# Designing a nanobody against peptidyl-prolyl cis-trans isomerase C

Target, peptidyl-prolyl cis-trans isomerase C from Poriferisphaera corsica (possibly one domain of it): MARAVASHILVSTEAEALELKKEIDAGVSSFADLAKQKSQCPSGRAGGSLGEFGQGDMVPEFDAVVFGDIELGKVSEPVKTQFGYHLLIVEKRIG

Starting binder, a nanobody (VHH) of 126 residues: QVQLQESGGGLVQAGGSLRLSCAASERIDSDYMIGWFRQGPGKEREFAAAISWYRDSTYYADSVKGRFTISRDNDKNTVYLQMNSLKPDDTAVYYCAASRFFPPLGGIRTDQGTYWGQGTQVTVSS

This is the structural model for those sequences.
């Protein structure tokens, strides 16, 4: 079974997610620091870390990006879920 | 270890209301979200609603928005789900859960940081 290590930032709007992505991509702020400052998920206290999880553990929209083609270490485009908008970064995929 | 106990399920006619309770055995720290998942006959378990002490956030599945309200009572370590305007499609076993992996948690996880109750049956007759 496929597994991954990833982190995320959860915000309410696509506009806020895009703004945070621009800051990270420009090197103005780190993903972890923005997760601590802005994420609505409690994982934000750990820089957005979700640890290791298996394919199917997360909601379908999130799962599809984590186990898709996104380059490791690259911040995703905003991912819409029933919880809001996520930026995610995949540290590694296993299997 | 946190234990969660659900109560308040039962049989109700369509259009009616029920209030579910989820009592935690000890105070839940602000790193957790507490919420409800449900599993209807022949269906996979799905998210219904969650509430967090972290930044006072509430979340609802689209299927229940406007009809269900989640709330908490910190003095009793209890989370409530007020379910109004119930429909036959709301028939399910409702599970209380506590996890640091809400909101991206889509299915059941057995790893650390997620605790589940045993479930309470809600049946909505037409």
């Amino acid at each position: 079974m496929a597994r991954a290590v990833a982190s995320h930032i959860l915000v309410s709007t696509e506009a806020e997610a895009l703004e945070l992505k621009k800051e990270i991509d420009a090197g103005v702020s780190s993903f972890a620091d923005l997760a601590k400052q802005k994420s609505q998920c409690p994982s934000g206290r750990a820089g957005g870390s979700l640890g290791e999880f298996g394919q199917g553990d997360m909601v379908p929209e999130f799962d599809a990006v984590v186990f898709g083609d996104i380059e490791l270490g690259k911040v995703s485009e905003p991912v819409k879920t029933q919880f809001g908008y996520h930026l995610l970064i995949v540290e590694k995929r296993i299997g | 270890q946190v234990q969660l106990q659900e109560s308040g399920g039962g049989l109700v006619q369509a259009g009616g209301s029920l209030r579910l309770s989820c009592a935690a055995s000890e105070r839940i720290d602000s790193d957790y979200m507490i919420g409800w998942f449900r599993q209807g006959p022949g269906k996979e378990r799905e998210f219904a609603a969650a509430i967090s002490w972290y930044r006072d956030s509430t979340y609802y599945a689209d299927s229940v928005k406007g009809r269900f309200t989640i709330s908490r009572d910190n003095d009793k370590n209890t989370v409530y789900l007020q379910m109004n305007s119930l429909k036959p499609d709301d028939t399910a076993v409702y599970y209380c859960a506590a996890s640091r992996f809400f909101p991206p948690l889509g299915g059941i996880r057995t790893d650390q940081g997620t605790y589940w109750g045993q479930g309470t049956q809600v049946t909505v007759s037409s």

The site on the target includes a pocket formed by His8, Leu10, Leu50, Met58, Phe62, Phe83 and His86. It is bordered by the helix and loop residues from Lys36 to Arg45 and by a loop carrying Asp57 and Val59. Numbering is sequential along each chain and follows no antibody scheme.

All structures and outcomes here are computed predictions, not measurements, and real binding may differ. Each trial makes one substitution in the reference, the best design so far, which is initially the starting binder.

## CDR3 and the Asp57 loop

Problem 1. What does G107R, in the binder's CDR3, do?

Solution. It is predicted to be harmless, with no gain. Gly107 forms a backbone-to-backbone hydrogen bond with the target's Asp57, whereas Arg107 only grazes Gly56 and Asp57. A positive charge near an aspartate does not guarantee a salt bridge, and none appears.

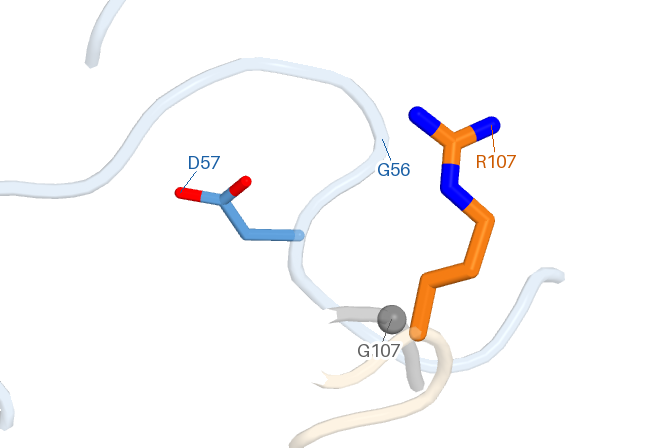
G107R beside target Gly56 and Asp57, with the old side chain in gray, the new one in orange and target residues in blue. Each close-up shows one of several predicted models, with close polar atoms joined by dashes; the text counts only contacts that most of the models share.

Problem 2. How does the larger ring of F101W, in CDR3, fare?

Solution. The variant ranks level with the reference. Phe101 rests on the target's Leu50, and tryptophan also reaches Ser43 and Ser49. Elsewhere, binder Tyr59 gains a hydrogen bond to the Gln40 backbone and binder Pro104 meets His86. Added contact need not mean a better design.

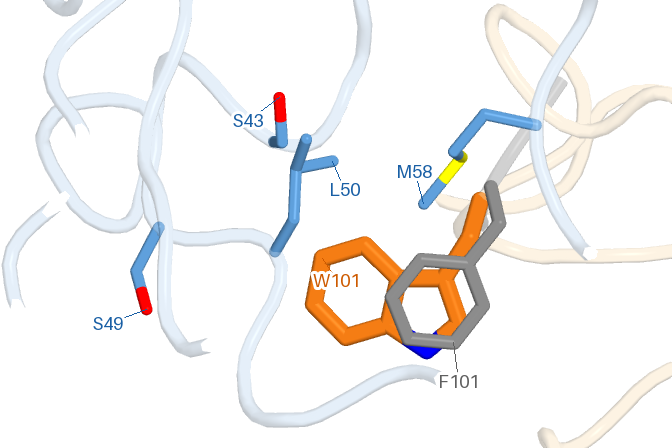
F101W with target Ser43, Ser49, Leu50 and Met58.

Problem 3. D111K reverses a charge in CDR3. What follows?

Solution. Predicted binding is essentially unchanged. Neither side chain holds a contact with the target. Binder Tyr59 gains a bond to the Gln40 backbone and Phe102 meets Phe83, while Phe101 leaves Leu50 and both Gly106 and Gly107 lose their bonds to Asp57. These shifts may offset one another or simply matter little.

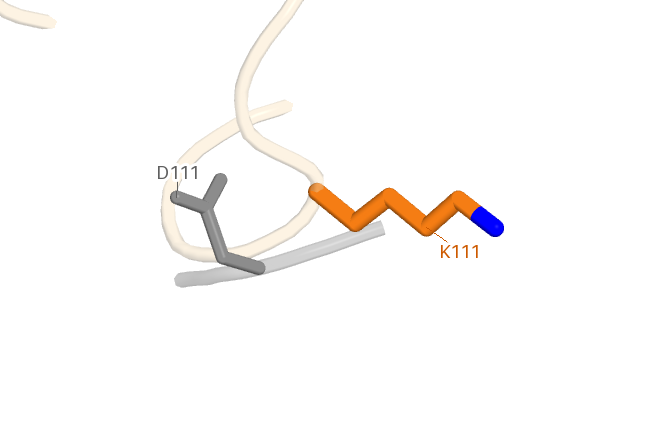
D111K, with the old binder laid onto the new pose and no target residue near enough to draw.

## CDR2, CDR1 and the Lys36 to Arg45 stretch

Problem 4. What is the effect of R55T in CDR2?

Solution. It is predicted to weaken binding. Arg55 hydrogen-bonds to the backbone of the target's Lys36 and Gln37, near the end of a helix, and the variant has no reliable placement on the target. Arginine is a long donor well suited to exposed carbonyls, and threonine probably cannot reach them.

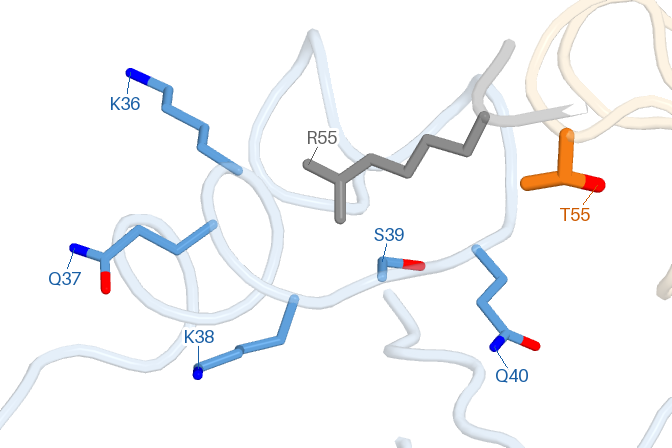
R55T with target residues Lys36 through Gln40.

Problem 5. How does D31T, which removes a charge from CDR1, compare?

Solution. It ranks worse. Asp31 lies against the target's Arg45 and forms a salt bridge with it, which neutral threonine cannot do. That loss may contribute, but the variant's modelled position is too uncertain to establish the cause.

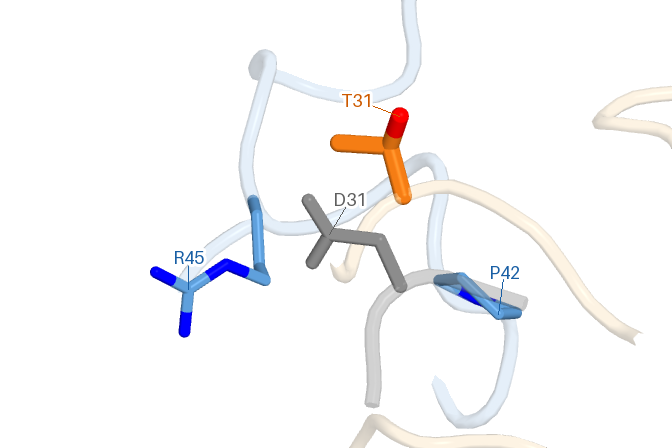
D31T with target Pro42 and Arg45.

## In and around the pocket

Problem 6. L105N puts a polar amide in CDR3. What is the result?

Solution. The substitution is predicted to destabilize the complex. Leu105 only brushes the target's Asp57, Met58, Val59 and Phe83, and with asparagine no dependable binding arrangement emerges. Such light contacts explain little, though leucine may shelter this largely nonpolar patch or support the loop's shape.

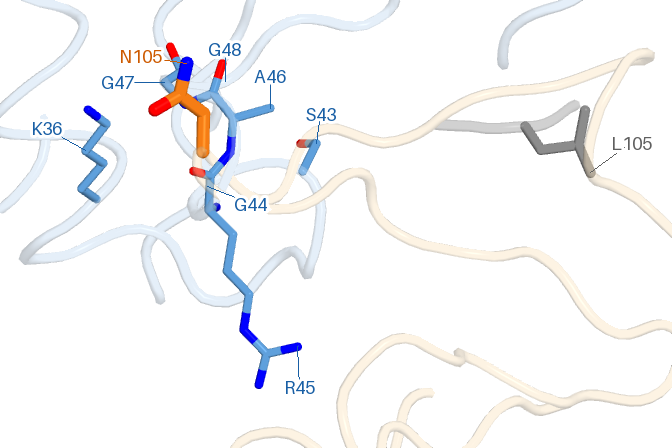
L105N, with the variant laid onto the earlier design's pose and target Lys36 and Ser43 through Gly48 drawn.

Problem 7. What happens with P103K in CDR3?

Solution. It is predicted to be harmful. Pro103 nestles against the target's Leu10, Cys41 and Phe83, while the lysine variant cannot be positioned with confidence. A flexible, charged side chain is probably a poor replacement for a rigid ring on this hydrophobic surface.

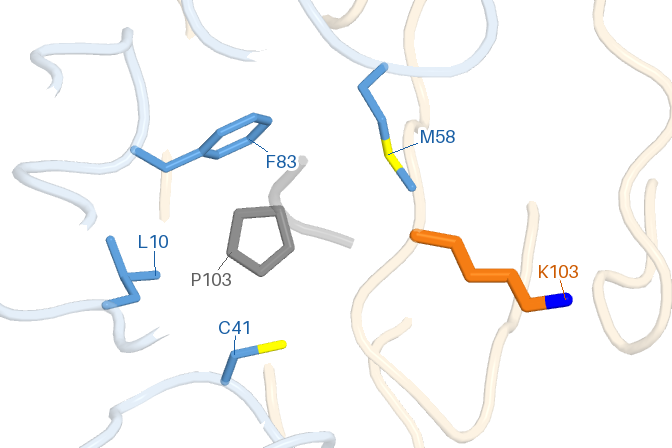
P103K, with the variant laid onto the earlier design's pose and target Leu10, Cys41, Met58 and Phe83 drawn.

Problem 8. What does Y32R, in CDR1, change?

Solution. The ranking hardly moves. Tyr32 just skims the target's Pro42, and arginine makes no lasting contact. Binder Asp31 also loses its packing and salt bridge with Arg45 at no evident cost, so that bridge alone is unlikely to explain the D31T result.

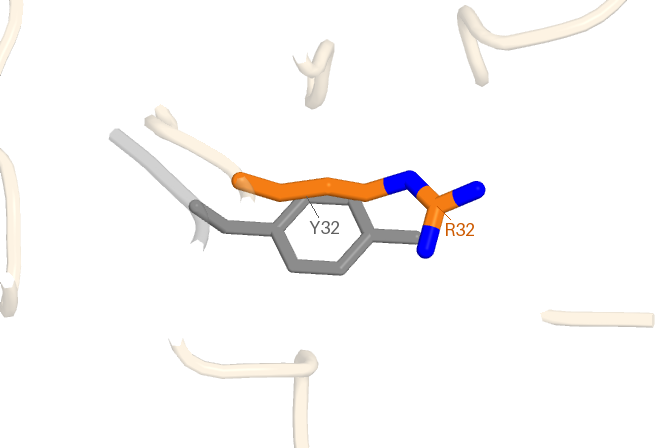
Y32R, with no target residue near enough to draw.

Problem 9. How does P103V, a small nonpolar replacement in CDR3, perform?

Solution. It ranks worse than the reference. Proline's packing on the target's Leu10, Cys41 and Phe83 again gives way to an uncertain complex. Since both valine and lysine fall short, hydrophobicity alone seems insufficient, and the ring's shape or its restraint on the backbone probably matters.

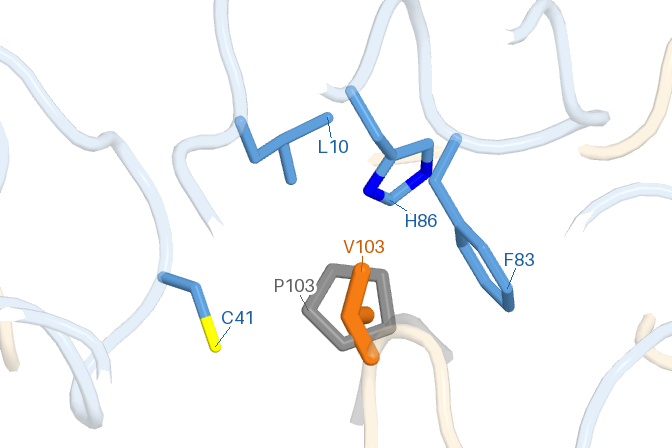
P103V with target Leu10, Cys41, Phe83 and His86.

## The flanks of CDR3

Problem 10. R109K exchanges one basic CDR3 residue for another. Does it matter?

Solution. The predicted effect is neutral. Arg109 packs and forms a salt bridge with the target's Asp57, and also bonds to the Glu52 backbone. Lysine keeps only glancing contact with Gly56 and Asp57, and binder Gly107 loses its bond to Asp57. These polar links may be worth little because water competes for them.

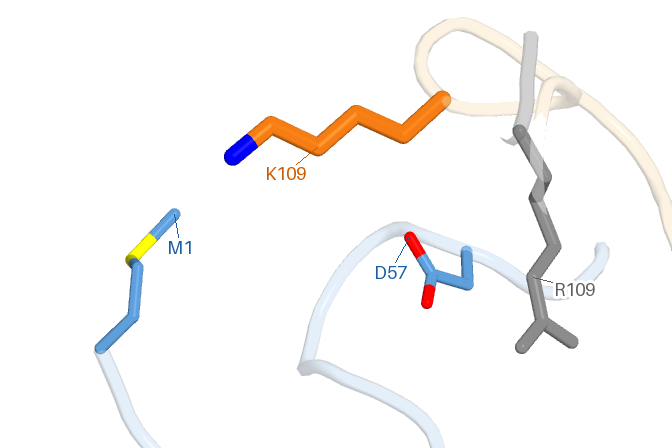
R109K with target Met1 and Asp57, the old binder laid onto the new pose.

Problem 11. What comes of adding a side chain to CDR3 with G106N?

Solution. The two designs rank about equally. Asn106 retains glycine's backbone hydrogen bond to the target's Asp57 and adds packing on Met58. Binder Tyr59 gains a bond to the Gln40 backbone, while Gly107 loses its own to Asp57. The position evidently has room for more than glycine.

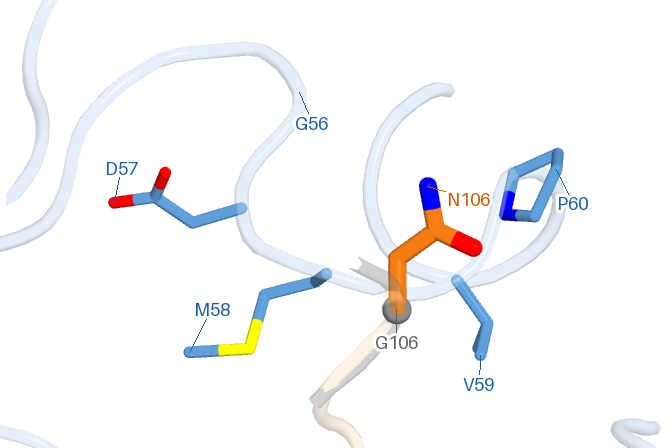
G106N with target residues Gly56 through Pro60.

Problem 12. How does R100Q, in CDR3, affect the design?

Solution. It is predicted to be harmless. Arg100 makes only faint contact with the target's Cys41 and Ser43, and glutamine has no persistent partner. Binder Asp31 stops packing on Arg45, but little seems to depend on either change.

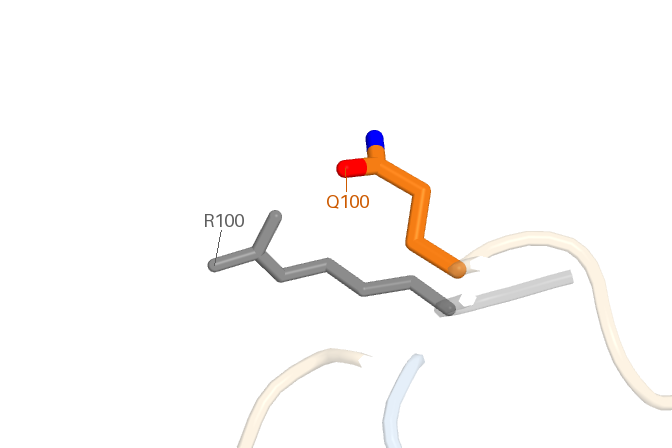
R100Q, with no target residue near enough to draw.

Problem 13. What is the outcome of G107N in CDR3?

Solution. It neither strengthens nor weakens predicted binding appreciably. Asparagine preserves the backbone bond to the target's Asp57 and also leans on that residue. Glycine, arginine and asparagine all rank alike here, so the reference is still the starting binder.

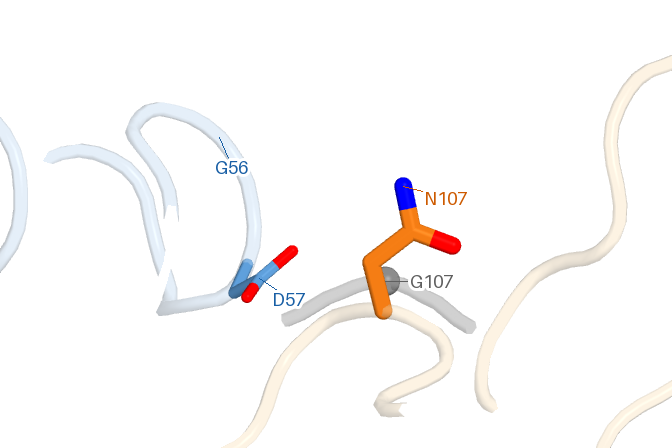
G107N with target Gly56 and Asp57.

Problem 14. F102R swaps an aromatic CDR3 residue for a charged one. How does it rank?

Solution. It ranks far better and becomes the reference. Phe102 scarcely reaches the target's Cys41 and Pro42, and Arg102 has no steady contact at all, but the binder shifts on the target. Its Phe101 now packs on Phe83, Leu105 on Asp57, and Asp31 on Pro42 instead of Arg45. Its Met33 leaves Pro42, and framework Phe47 leaves Gln82. The benefit appears indirect: replacing a poorly buried ring with a water-friendly side chain may let the loop settle more favorably.

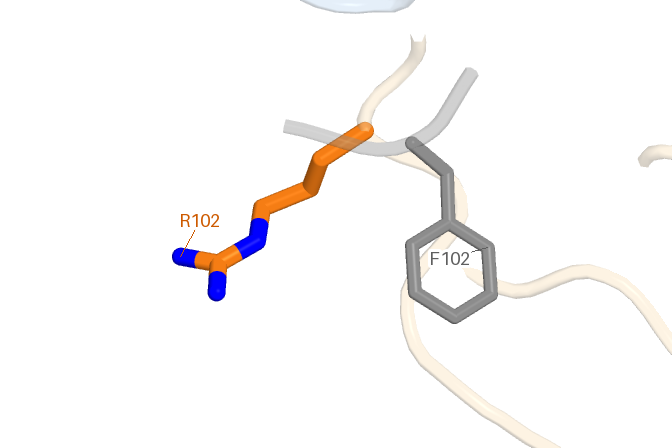
F102R, with no target residue near enough to draw.

## CDR2 near the Gln40 loop

Problem 15. With Arg102 in place, what does W53L in CDR2 do?

Solution. It is predicted to stabilize the complex greatly, and the reference now carries both substitutions. Neither tryptophan nor leucine keeps a contact with the target, so contacts do not explain the gain. The smaller side chain might help CDR2 present its neighbors, Tyr54 and Arg55, but that is conjecture.

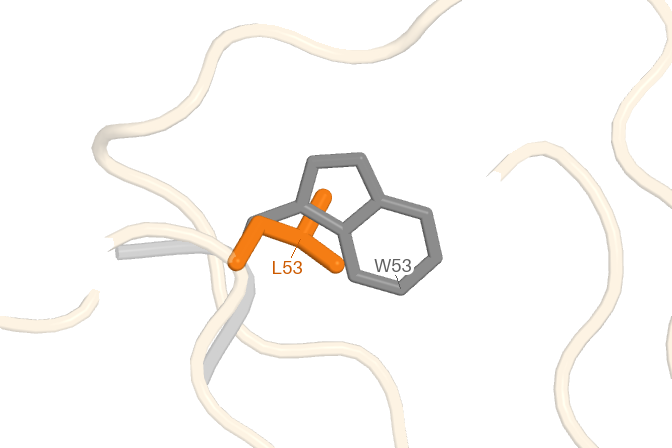
W53L, with no target residue near enough to draw.

Problem 16. What does Y54T, in CDR2, do to this reference?

Solution. The variant ranks far worse and is not kept. Tyr54 spreads across the target's Gln40, Cys41, Pro42 and Arg45, whereas threonine holds only Pro42. Binder Ile108 also loses its packing on Phe83. A broad aromatic face suits proline rings and arginine side chains, and threonine is probably too small to cover them.

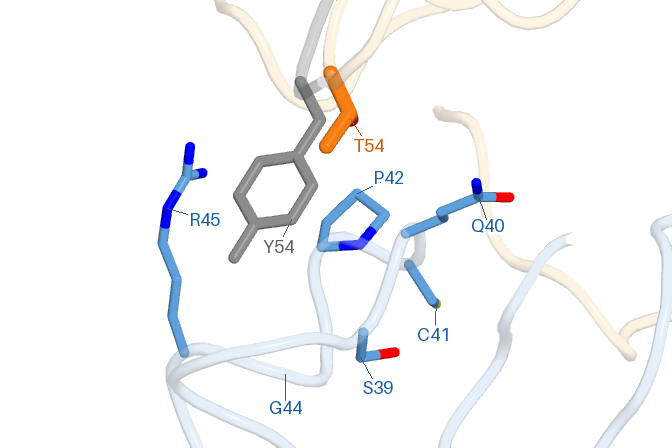
Y54T with target Ser39, Gln40, Cys41, Pro42, Gly44 and Arg45.

## The whole interface

The best design carries F102R and W53L, ranks far better than the start and has a confidently predicted interface.

Final binder: QVQLQESGGGLVQAGGSLRLSCAASERIDSDYMIGWFRQGPGKEREFAAAISLYRDSTYYADSVKGRFTISRDNDKNTVYLQMNSLKPDDTAVYYCAASRFRPPLGGIRTDQGTYWGQGTQVTVSS

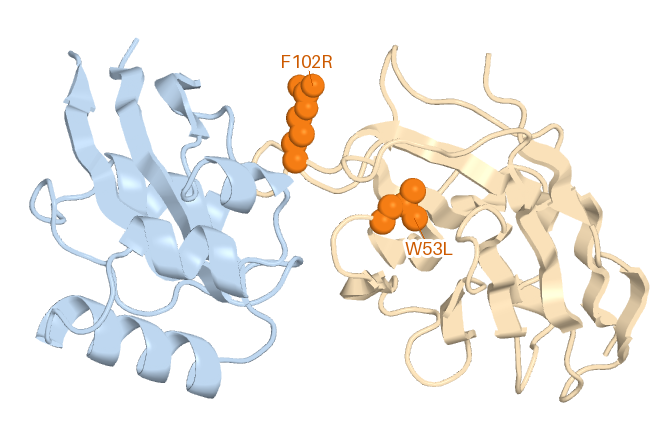
The final complex, with the target in pale blue, the binder in pale orange and the side chains that differ from the start as orange spheres.

In the target's pocket, the predictions favor a rigid, nonpolar CDR3 tip. Binder Pro103 packs on Leu10, Cys41 and Phe83 and hydrogen-bonds through its backbone to His8. Pro104, never varied, sits against His8, Leu50, Met58, Phe62 and His86 and bonds to the Val59 backbone. Leu105 covers Asp57 and Met58, while the binder's Tyr59, Phe101 and Ile108 gather around Phe83.

Along the target's Lys36 to Arg45 stretch, they favor a broad aromatic ring at binder position 54 and a long hydrogen-bond donor at 55, where arginine reaches the backbone of Lys36, Gln37 and Ser39. Binder Ser30 bonds to Arg45, and Asp31 rests on Pro42. Just off the interface, arginine is preferred to phenylalanine at 102 and leucine to tryptophan at 53.

The substitutions to avoid, by these predictions, are threonine at binder positions 31, 54 or 55, lysine or valine at 103, and asparagine at 105. Extra contacts or charges around the target's Asp57 bring no predicted gain in the starting binder, so the priorities are a well-fitted pocket and an intact CDR2 grip on its rim.